# Shaping a nanobody against a gamma-glutamylcyclotransferase-like protein

A phenylalanine on a surface loop, with a tryptophan and a histidine nearby, marks this site on a gamma-glutamylcyclotransferase-like protein from Microplitis mediator. All structures and outcomes here are computed predictions, untested by experiment.

Target sequence: MNTSILVVYYFAYGSNMLDCRFNINIPRAKVVGIGQLENYRLDFFGYGKSWNGSGATIVRARDSQVWGVIWKMPESKVADLDRQEGVHVDLYKAIEIKVTSFSGKVYYCRSYKAVVDPKPAVKLDQLPDNRLPSSLYMKVLIKGAQDHHLPQDYIKFMKTIRHNNITDVYPEGLEACGLTGH

Starting nanobody: QVKLEESGGGSVQTGGSLRLTCAASGRIDSDYVFGWFRQAPGKEREFVSGIQWSGIDAGYADSVKGRFTISRDNAKNTVDLQMNSLKPEDTAIYYCAANKPVILGRRPEKWSYWGQGTQVTVSS

Backbone model:
Amino acid sequence: MNTSILVVYYFAYGSNMLDCRFNINIPRAKVVGIGQLENYRLDFFGYGKSWNGSGATIVRARDSQVWGVIWKMPESKVADLDRQEGVHVDLYKAIEIKVTSFSGKVYYCRSYKAVVDPKPAVKLDQLPDNRLPSSLYMKVLIKGAQDHHLPQDYIKFMKTIRHNNITDVYPEGLEACGLTGH
Amino acid sequence: QVKLEESGGGSVQTGGSLRLTCAASGRIDSDYVFGWFRQAPGKEREFVSGIQWSGIDAGYADSVKGRFTISRDNAKNTVDLQMNSLKPEDTAIYYCAANKPVILGRRPEKWSYWGQGTQVTVSS
């Protein structure tokens, strides 16, 4: 019988791009690269108390792309990740997507998107008040993107995203990253 | 702005190994990507390998996969090309190159900075 350690690729485009945050939850996950997801766009939806604002999602959109971090993790940790993403309460749903890395290698990744897409599509510097991420949430996303060297134009785009001015957030593990709400 | 200087070229017999080093200096930031190209006599310059700043993701031409390894040395600010199992068709001038791409470009026109080149000769 041939037995091997089963692994899953996970595409993170939100707060899980930040190593110190993600590795607390999934300590054996390892970064294998950065990549782009074609024909999706970044968006924001809902309201969560832990971030005191909207959370990131992805929405199918022709000719758009989302950059993120490709994690390799044990298959045995997928249930834990699903729980953290609120799959059991229909906050996010798991999807399988094709991601192309910097070098052109194709990864079939698990990722997560809002069960109900936010509408209407708007430019992210013009997000309506009820779809604003918090200021600290955006700092976490941008730090993750910077730490992994996502394309400079994509990071500049992220810095234009409209946010609420709330820095008073209480997500688990943020203290370990040296980031605090004010 | 970026200066690139190759070393490590020379002559070896078929099946031999060489290690090329590209020393990078000047205004380098984390967005740069480094790579190696080669040009054989009478041929166009062709992509050999390229590596992301982090050193995690790298690409190779099909003709060198499994024989060549690109790596980055954080302490020395160098990019190395380890060339094993060399063949006469690997004979060329090898050039170090750098640019700031969104993805790894394989065409020479996509690269902004170039070294002067180092000769590699593989004899039968």

Numbering is sequential along each chain, rather than following an antibody scheme. Initially, binder Val33, Gln52, Pro101 and Leu104 surround target Phe102, and binder Asp57 hydrogen-bonds to that residue's loop. Every substitution is made in the binder's parent sequence, the best design so far.

## S30N and I56S

Binder Ser30 in CDR1 hydrogen-bonds to target His149, while Ile56 in CDR2 rests against target Val32. The variant seems, by prediction, to bind less strongly than the parent. It has no reliable pose, so neither substitution can be singled out, though serine offers Val32 little nonpolar surface.

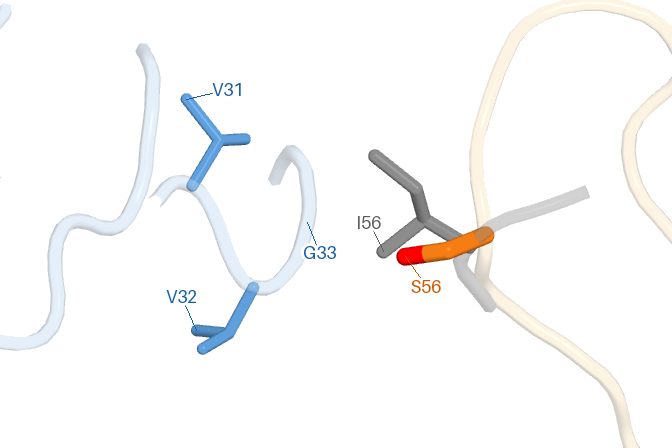
I56S on the parent's pose beside target Val31, Val32 and Gly33, with the old side chain gray, the new one orange and the target blue. These views use one predicted model apiece and draw its polar contacts as dashes; the text goes by what most predictions agree on, which may be fewer bonds.

## P101L

Binder Pro101 in CDR3 packs against target Phe102. With leucine, predicted affinity improves, and P101L is kept. Leucine only grazes the ring, so the benefit may come from a changed loop shape once proline's backbone constraint is lifted.

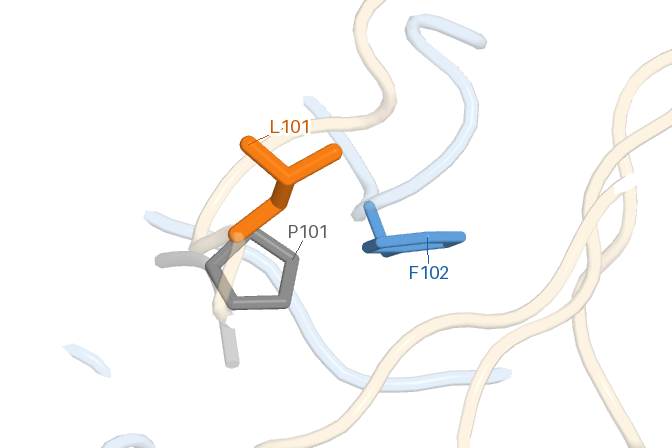
P101L beside target Phe102.

## G59N

Binder Gly59 in CDR2 just brushes target Ser103. The binder bearing G59N is predicted to engage less tightly than the parent. Asparagine meets target Ser103 and Lys105, and binder Ile103 reaches target Thr100, but binder Asp57 and Leu104 stop packing on target Phe102. The added contacts apparently cannot replace those with the ring.

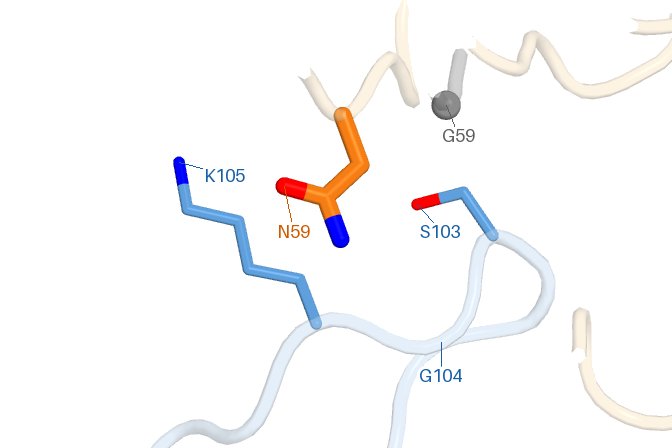
G59N beside target Ser103, Gly104 and Lys105.

## V102P

Binder Val102 in CDR3 lies against target Trp67 and Pro151. The variant appears to bind more strongly in the model, and V102P joins the parent sequence. Proline retains the Pro151 contact, while binder Asp57 gains a salt bridge to target Lys105. A stiffer CDR3 may favor the bound shape.

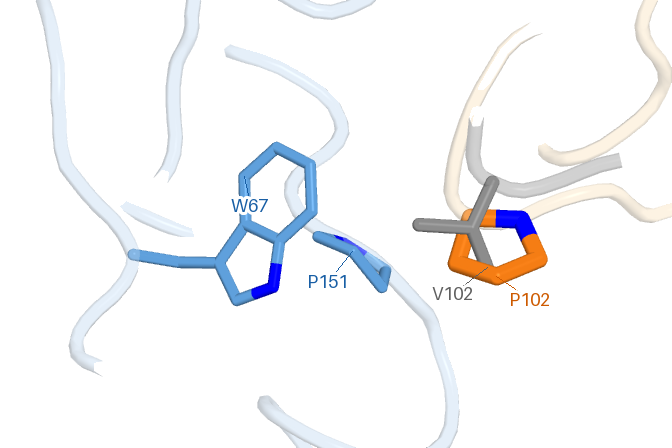
V102P beside target Trp67 and Pro151.

## S30G and L104K

Binder Ser30 bonds to target His149; Leu104 in CDR3 packs on target Phe102 and Ser103 and shares a backbone hydrogen bond with Phe102. Predicted affinity falls sharply, and no dependable pose emerges. Losing the hydroxyl or placing a charge against the aromatic ring could each be costly.

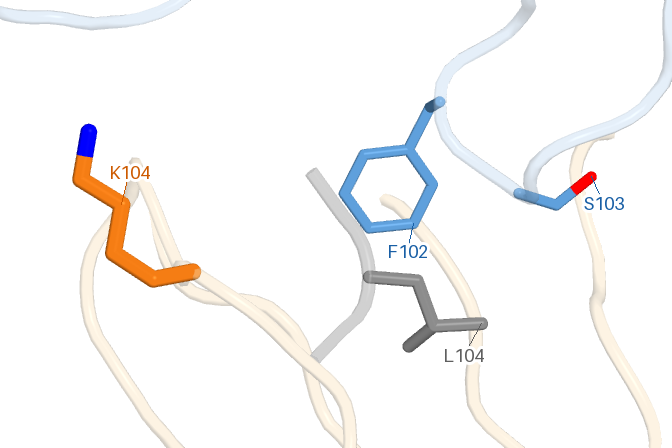
L104K on the parent's pose beside target Phe102 and Ser103.

## S30Q and Q52S

Binder Ser30 contacts target His149, and Gln52 in CDR2 touches target Ile34 and Phe102 while bonding to the His148 backbone. This binder is expected to engage far less tightly. Its pose is uncertain, leaving the cause open, although glutamine may be too long for serine's place.

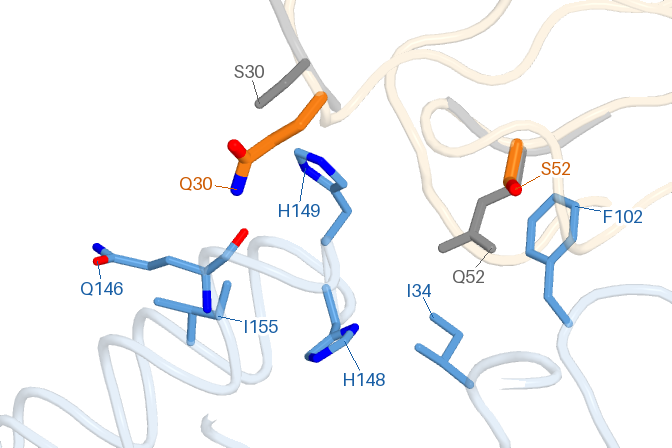
S30Q and Q52S on the parent's pose, near target Ile34, Phe102, His148 and His149.

## S30A and D57L

Binder Ser30 bonds to target His149. Asp57 in CDR2 hydrogen-bonds to target Ser101, Ser103 and the loop backbone, and pairs with Lys105. Modelled binding is weaker than the parent's. The pose shifts: leucine packs on target Ile34 and Phe102, alanine grazes target Gln152, and binder Asp31 approaches the like-charged target Asp153. Neither new side chain can hydrogen-bond, which probably lets the binder slide.

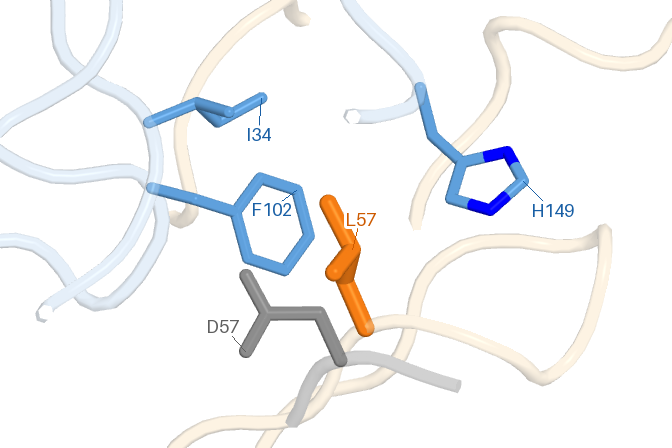
D57L beside target Ile34, Phe102 and His149, with the old binder laid onto the new pose.

## A58P and I103L

Binder Ala58 in CDR2 skims target Ser103 and Lys105, while Ile103 in CDR3 packs on target Trp67. Predicted affinity rises, and both substitutions are carried forward. Leucine touches both Trp67 and target Phe102, while proline makes little contact. Better nonpolar fit, a stiffer CDR2, or both could be responsible.

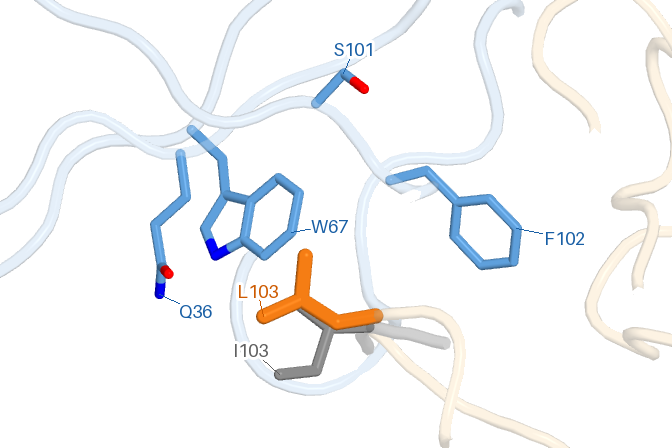
I103L beside target Gln36, Trp67, Ser101 and Phe102.

## L101E

Binder Leu101 lightly touches target Phe102. The binder bearing L101E engages less tightly in the prediction. Glutamate finds no lasting target contact, although binder Pro102 gains one with target Trp67. An unpartnered charge probably suits this nonpolar neighborhood poorly.

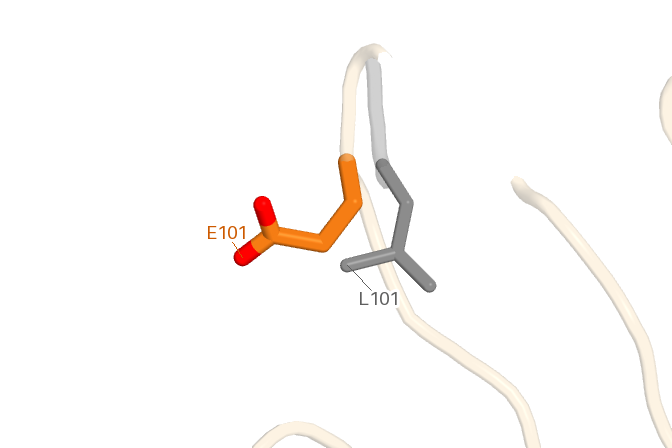
L101E, with no target residue close enough to draw.

## V33T and G105S

Binder Val33 in CDR1 packs on target Phe102; Gly105 in CDR3 has no steady contact. The variant is predicted to bind more strongly and becomes the parent. Threonine, shaped much like valine, preserves the packing, serine stays clear of the target, and binder Arg106 loses a hydrogen bond to the target's Ser103 backbone. These contacts do not explain the gain.

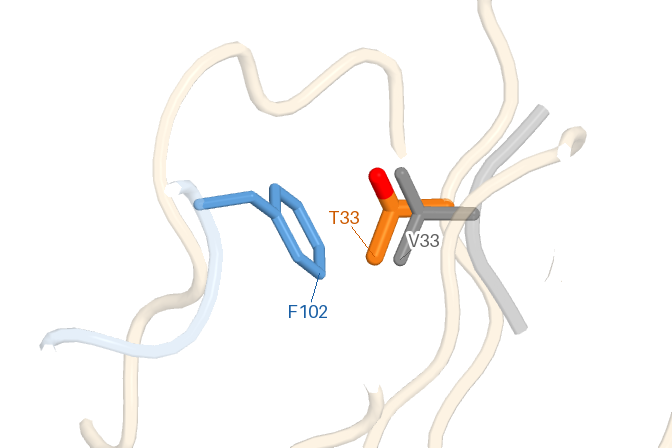
V33T beside target Phe102.

## S30G and D31R

In CDR1, binder Ser30 rests on target His149 and Asp31 on target Gln152. Computed affinity drops steeply. Arginine touches both target residues and bonds to His149, but glycine makes no steady contact and binder Ile56 leaves target Val32. A looser loop or the reversed charge may outweigh the new bond.

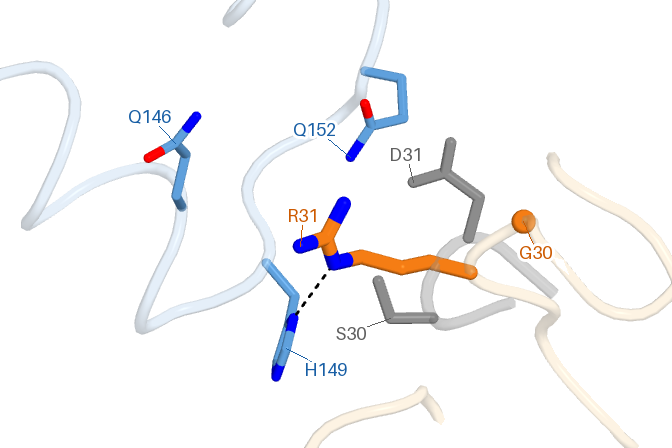
D31R and S30G beside target Gln146, His149 and Gln152.

## P58A and P102V

Binder Pro58 grazes target Ser103 and Lys105, and Pro102 packs on target Trp67 and Pro151. With the original residues restored, the binder is expected to engage less tightly. Both positions keep their contacts, suggesting that at least one proline helps through backbone shape.

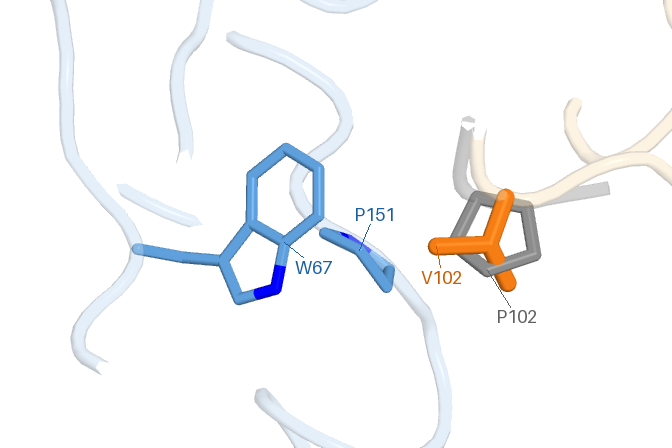
P102V beside target Trp67 and Pro151.

## P58S and L101G

Binder Pro58 skims target Ser103 and Lys105, while Leu101 skims target Phe102. The variant seems to bind far more weakly in the model and has no trustworthy pose. Both substitutions add backbone freedom, which may unsettle the two loops.

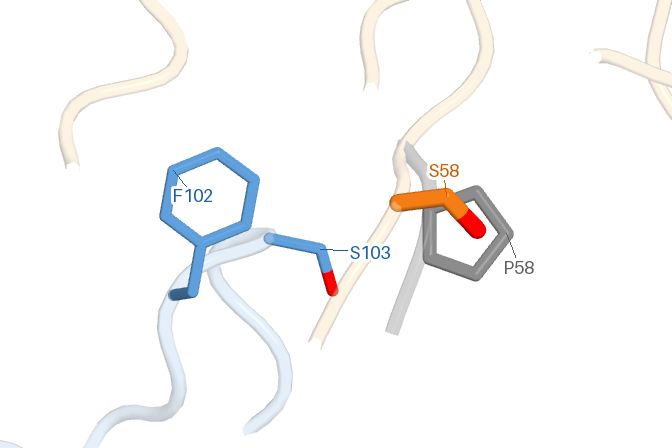
P58S on the parent's pose beside target Phe102 and Ser103.

## W111Y

Binder Trp111 in CDR3 makes no steady target contact. Predicted affinity is essentially unchanged, so the parent stays. Tyrosine also lies off the interface, though binder Asp31 gains a hydrogen bond to the target's Gln152 backbone.

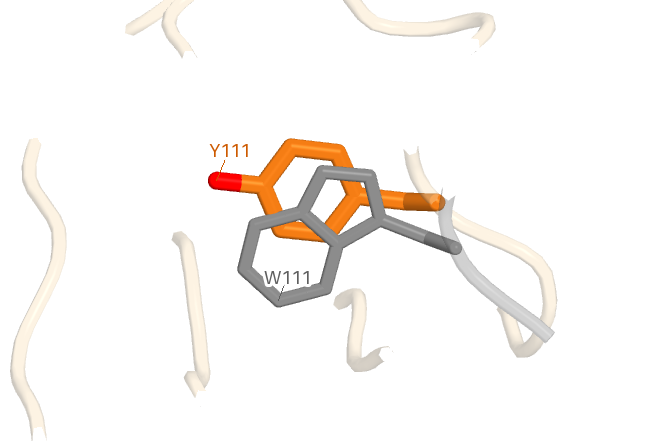
W111Y, with no target residue near enough to show.

## Q52T and D57E

Binder Gln52 packs on target Phe102, and Asp57 bonds along that loop and pairs with target Lys105. This binder is predicted to engage much less tightly, and its placement is unreliable. Glutamate preserves the charge but may overreach the hydrogen-bond network; threonine could also contribute.

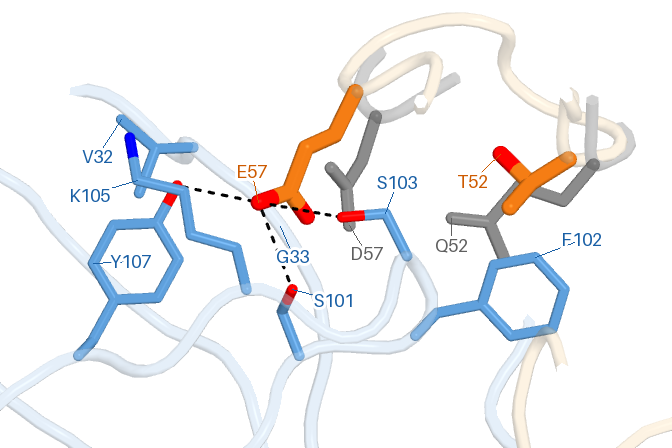
D57E and Q52T near target Ser101, Phe102, Ser103 and Lys105.

## L103F and L104M

Binder Leu103 lies against target Trp67 and Phe102, and Leu104 against target Phe102 and Ser103. Modelled binding is far weaker. Both replacements keep these contacts and phenylalanine adds target Gln36, but binder Pro102 loses target Pro151. The longer side chains may push CDR3 out of place.

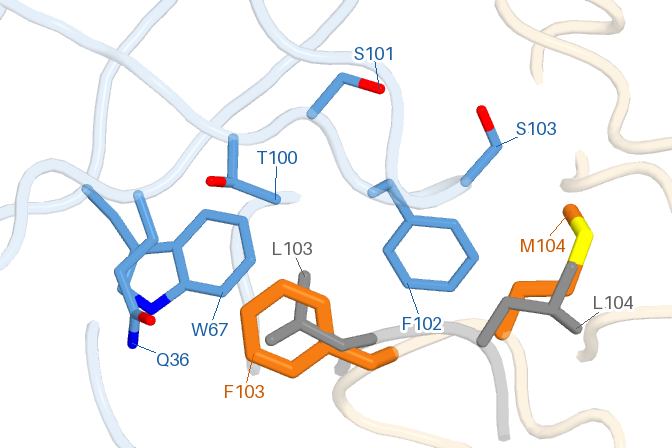
L103F and L104M beside target Gln36, Trp67, Phe102 and Ser103.

## Q52G and W111Y

Binder Gln52 packs on target Phe102, while Trp111 lies off the interface. Predicted affinity improves, and both substitutions are kept. Glycine only brushes the ring. Binder Ser30 and Asp31 gain hydrogen bonds to target Gln152, while binder Ile56 leaves target Val32 and Asp57 loses its salt bridge. Since W111Y alone is neutral, Q52G probably drives the gain, perhaps by giving the loops room to settle.

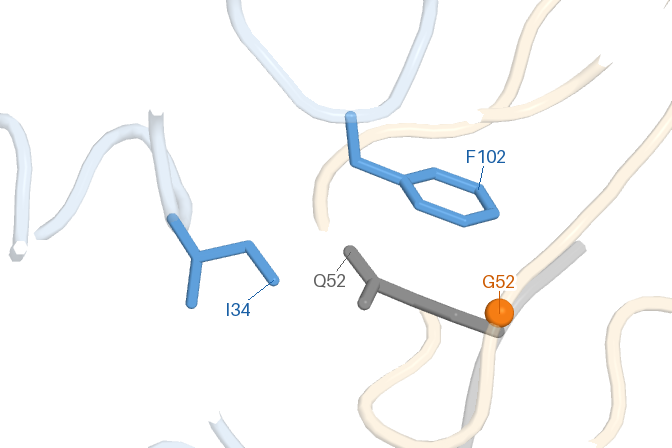
Q52G beside target Ile34 and Phe102.

## What this target wants from a binder

The best design carries V33T, Q52G, A58P, P101L, V102P, I103L, G105S and W111Y. It has a confidently modelled interface and is predicted to bind far better than the starting nanobody.

Final sequence: QVKLEESGGGSVQTGGSLRLTCAASGRIDSDYTFGWFRQAPGKEREFVSGIGWSGIDPGYADSVKGRFTISRDNAKNTVDLQMNSLKPEDTAIYYCAANKLPLLSRRPEKYSYWGQGTQVTVSS

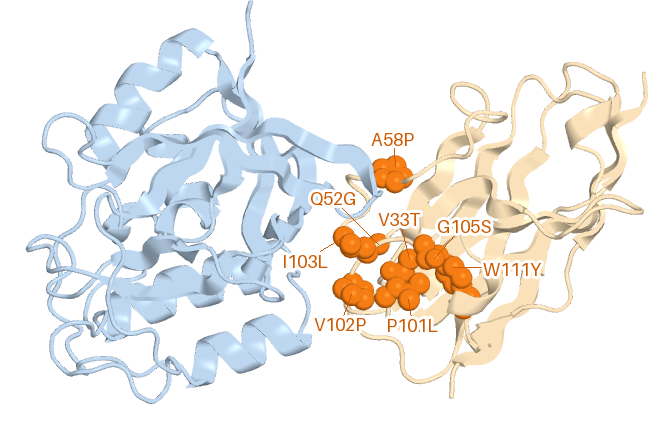
The final complex, with the target pale blue, the binder pale orange and the substituted side chains as orange spheres.

The predictions favor surrounding target Phe102 with binder Thr33, Leu103 and Leu104, with Leu103 and Pro102 also covering target Trp67. They favor a short carboxylate at binder position 57 to hydrogen-bond with the target's Ser101–Ser103 loop; its salt bridge appears dispensable.

Binder Ser30, Asp31 and Trp53 meet target His149 and Gln152, and Ile56 rests on target Val31 and Gly33. Every variant replacing Ser30 fares worse, though each carries a second substitution. Loop shape also seems important, with the predictions favoring the binder's prolines at 58 and 102, leucine at 101 and glycine at 52.

They disfavor glutamate at binder position 101, asparagine at 59, and the larger phenylalanine–methionine pair at 103 and 104. On this surface, extra contacts seem worthwhile only when the existing fit survives.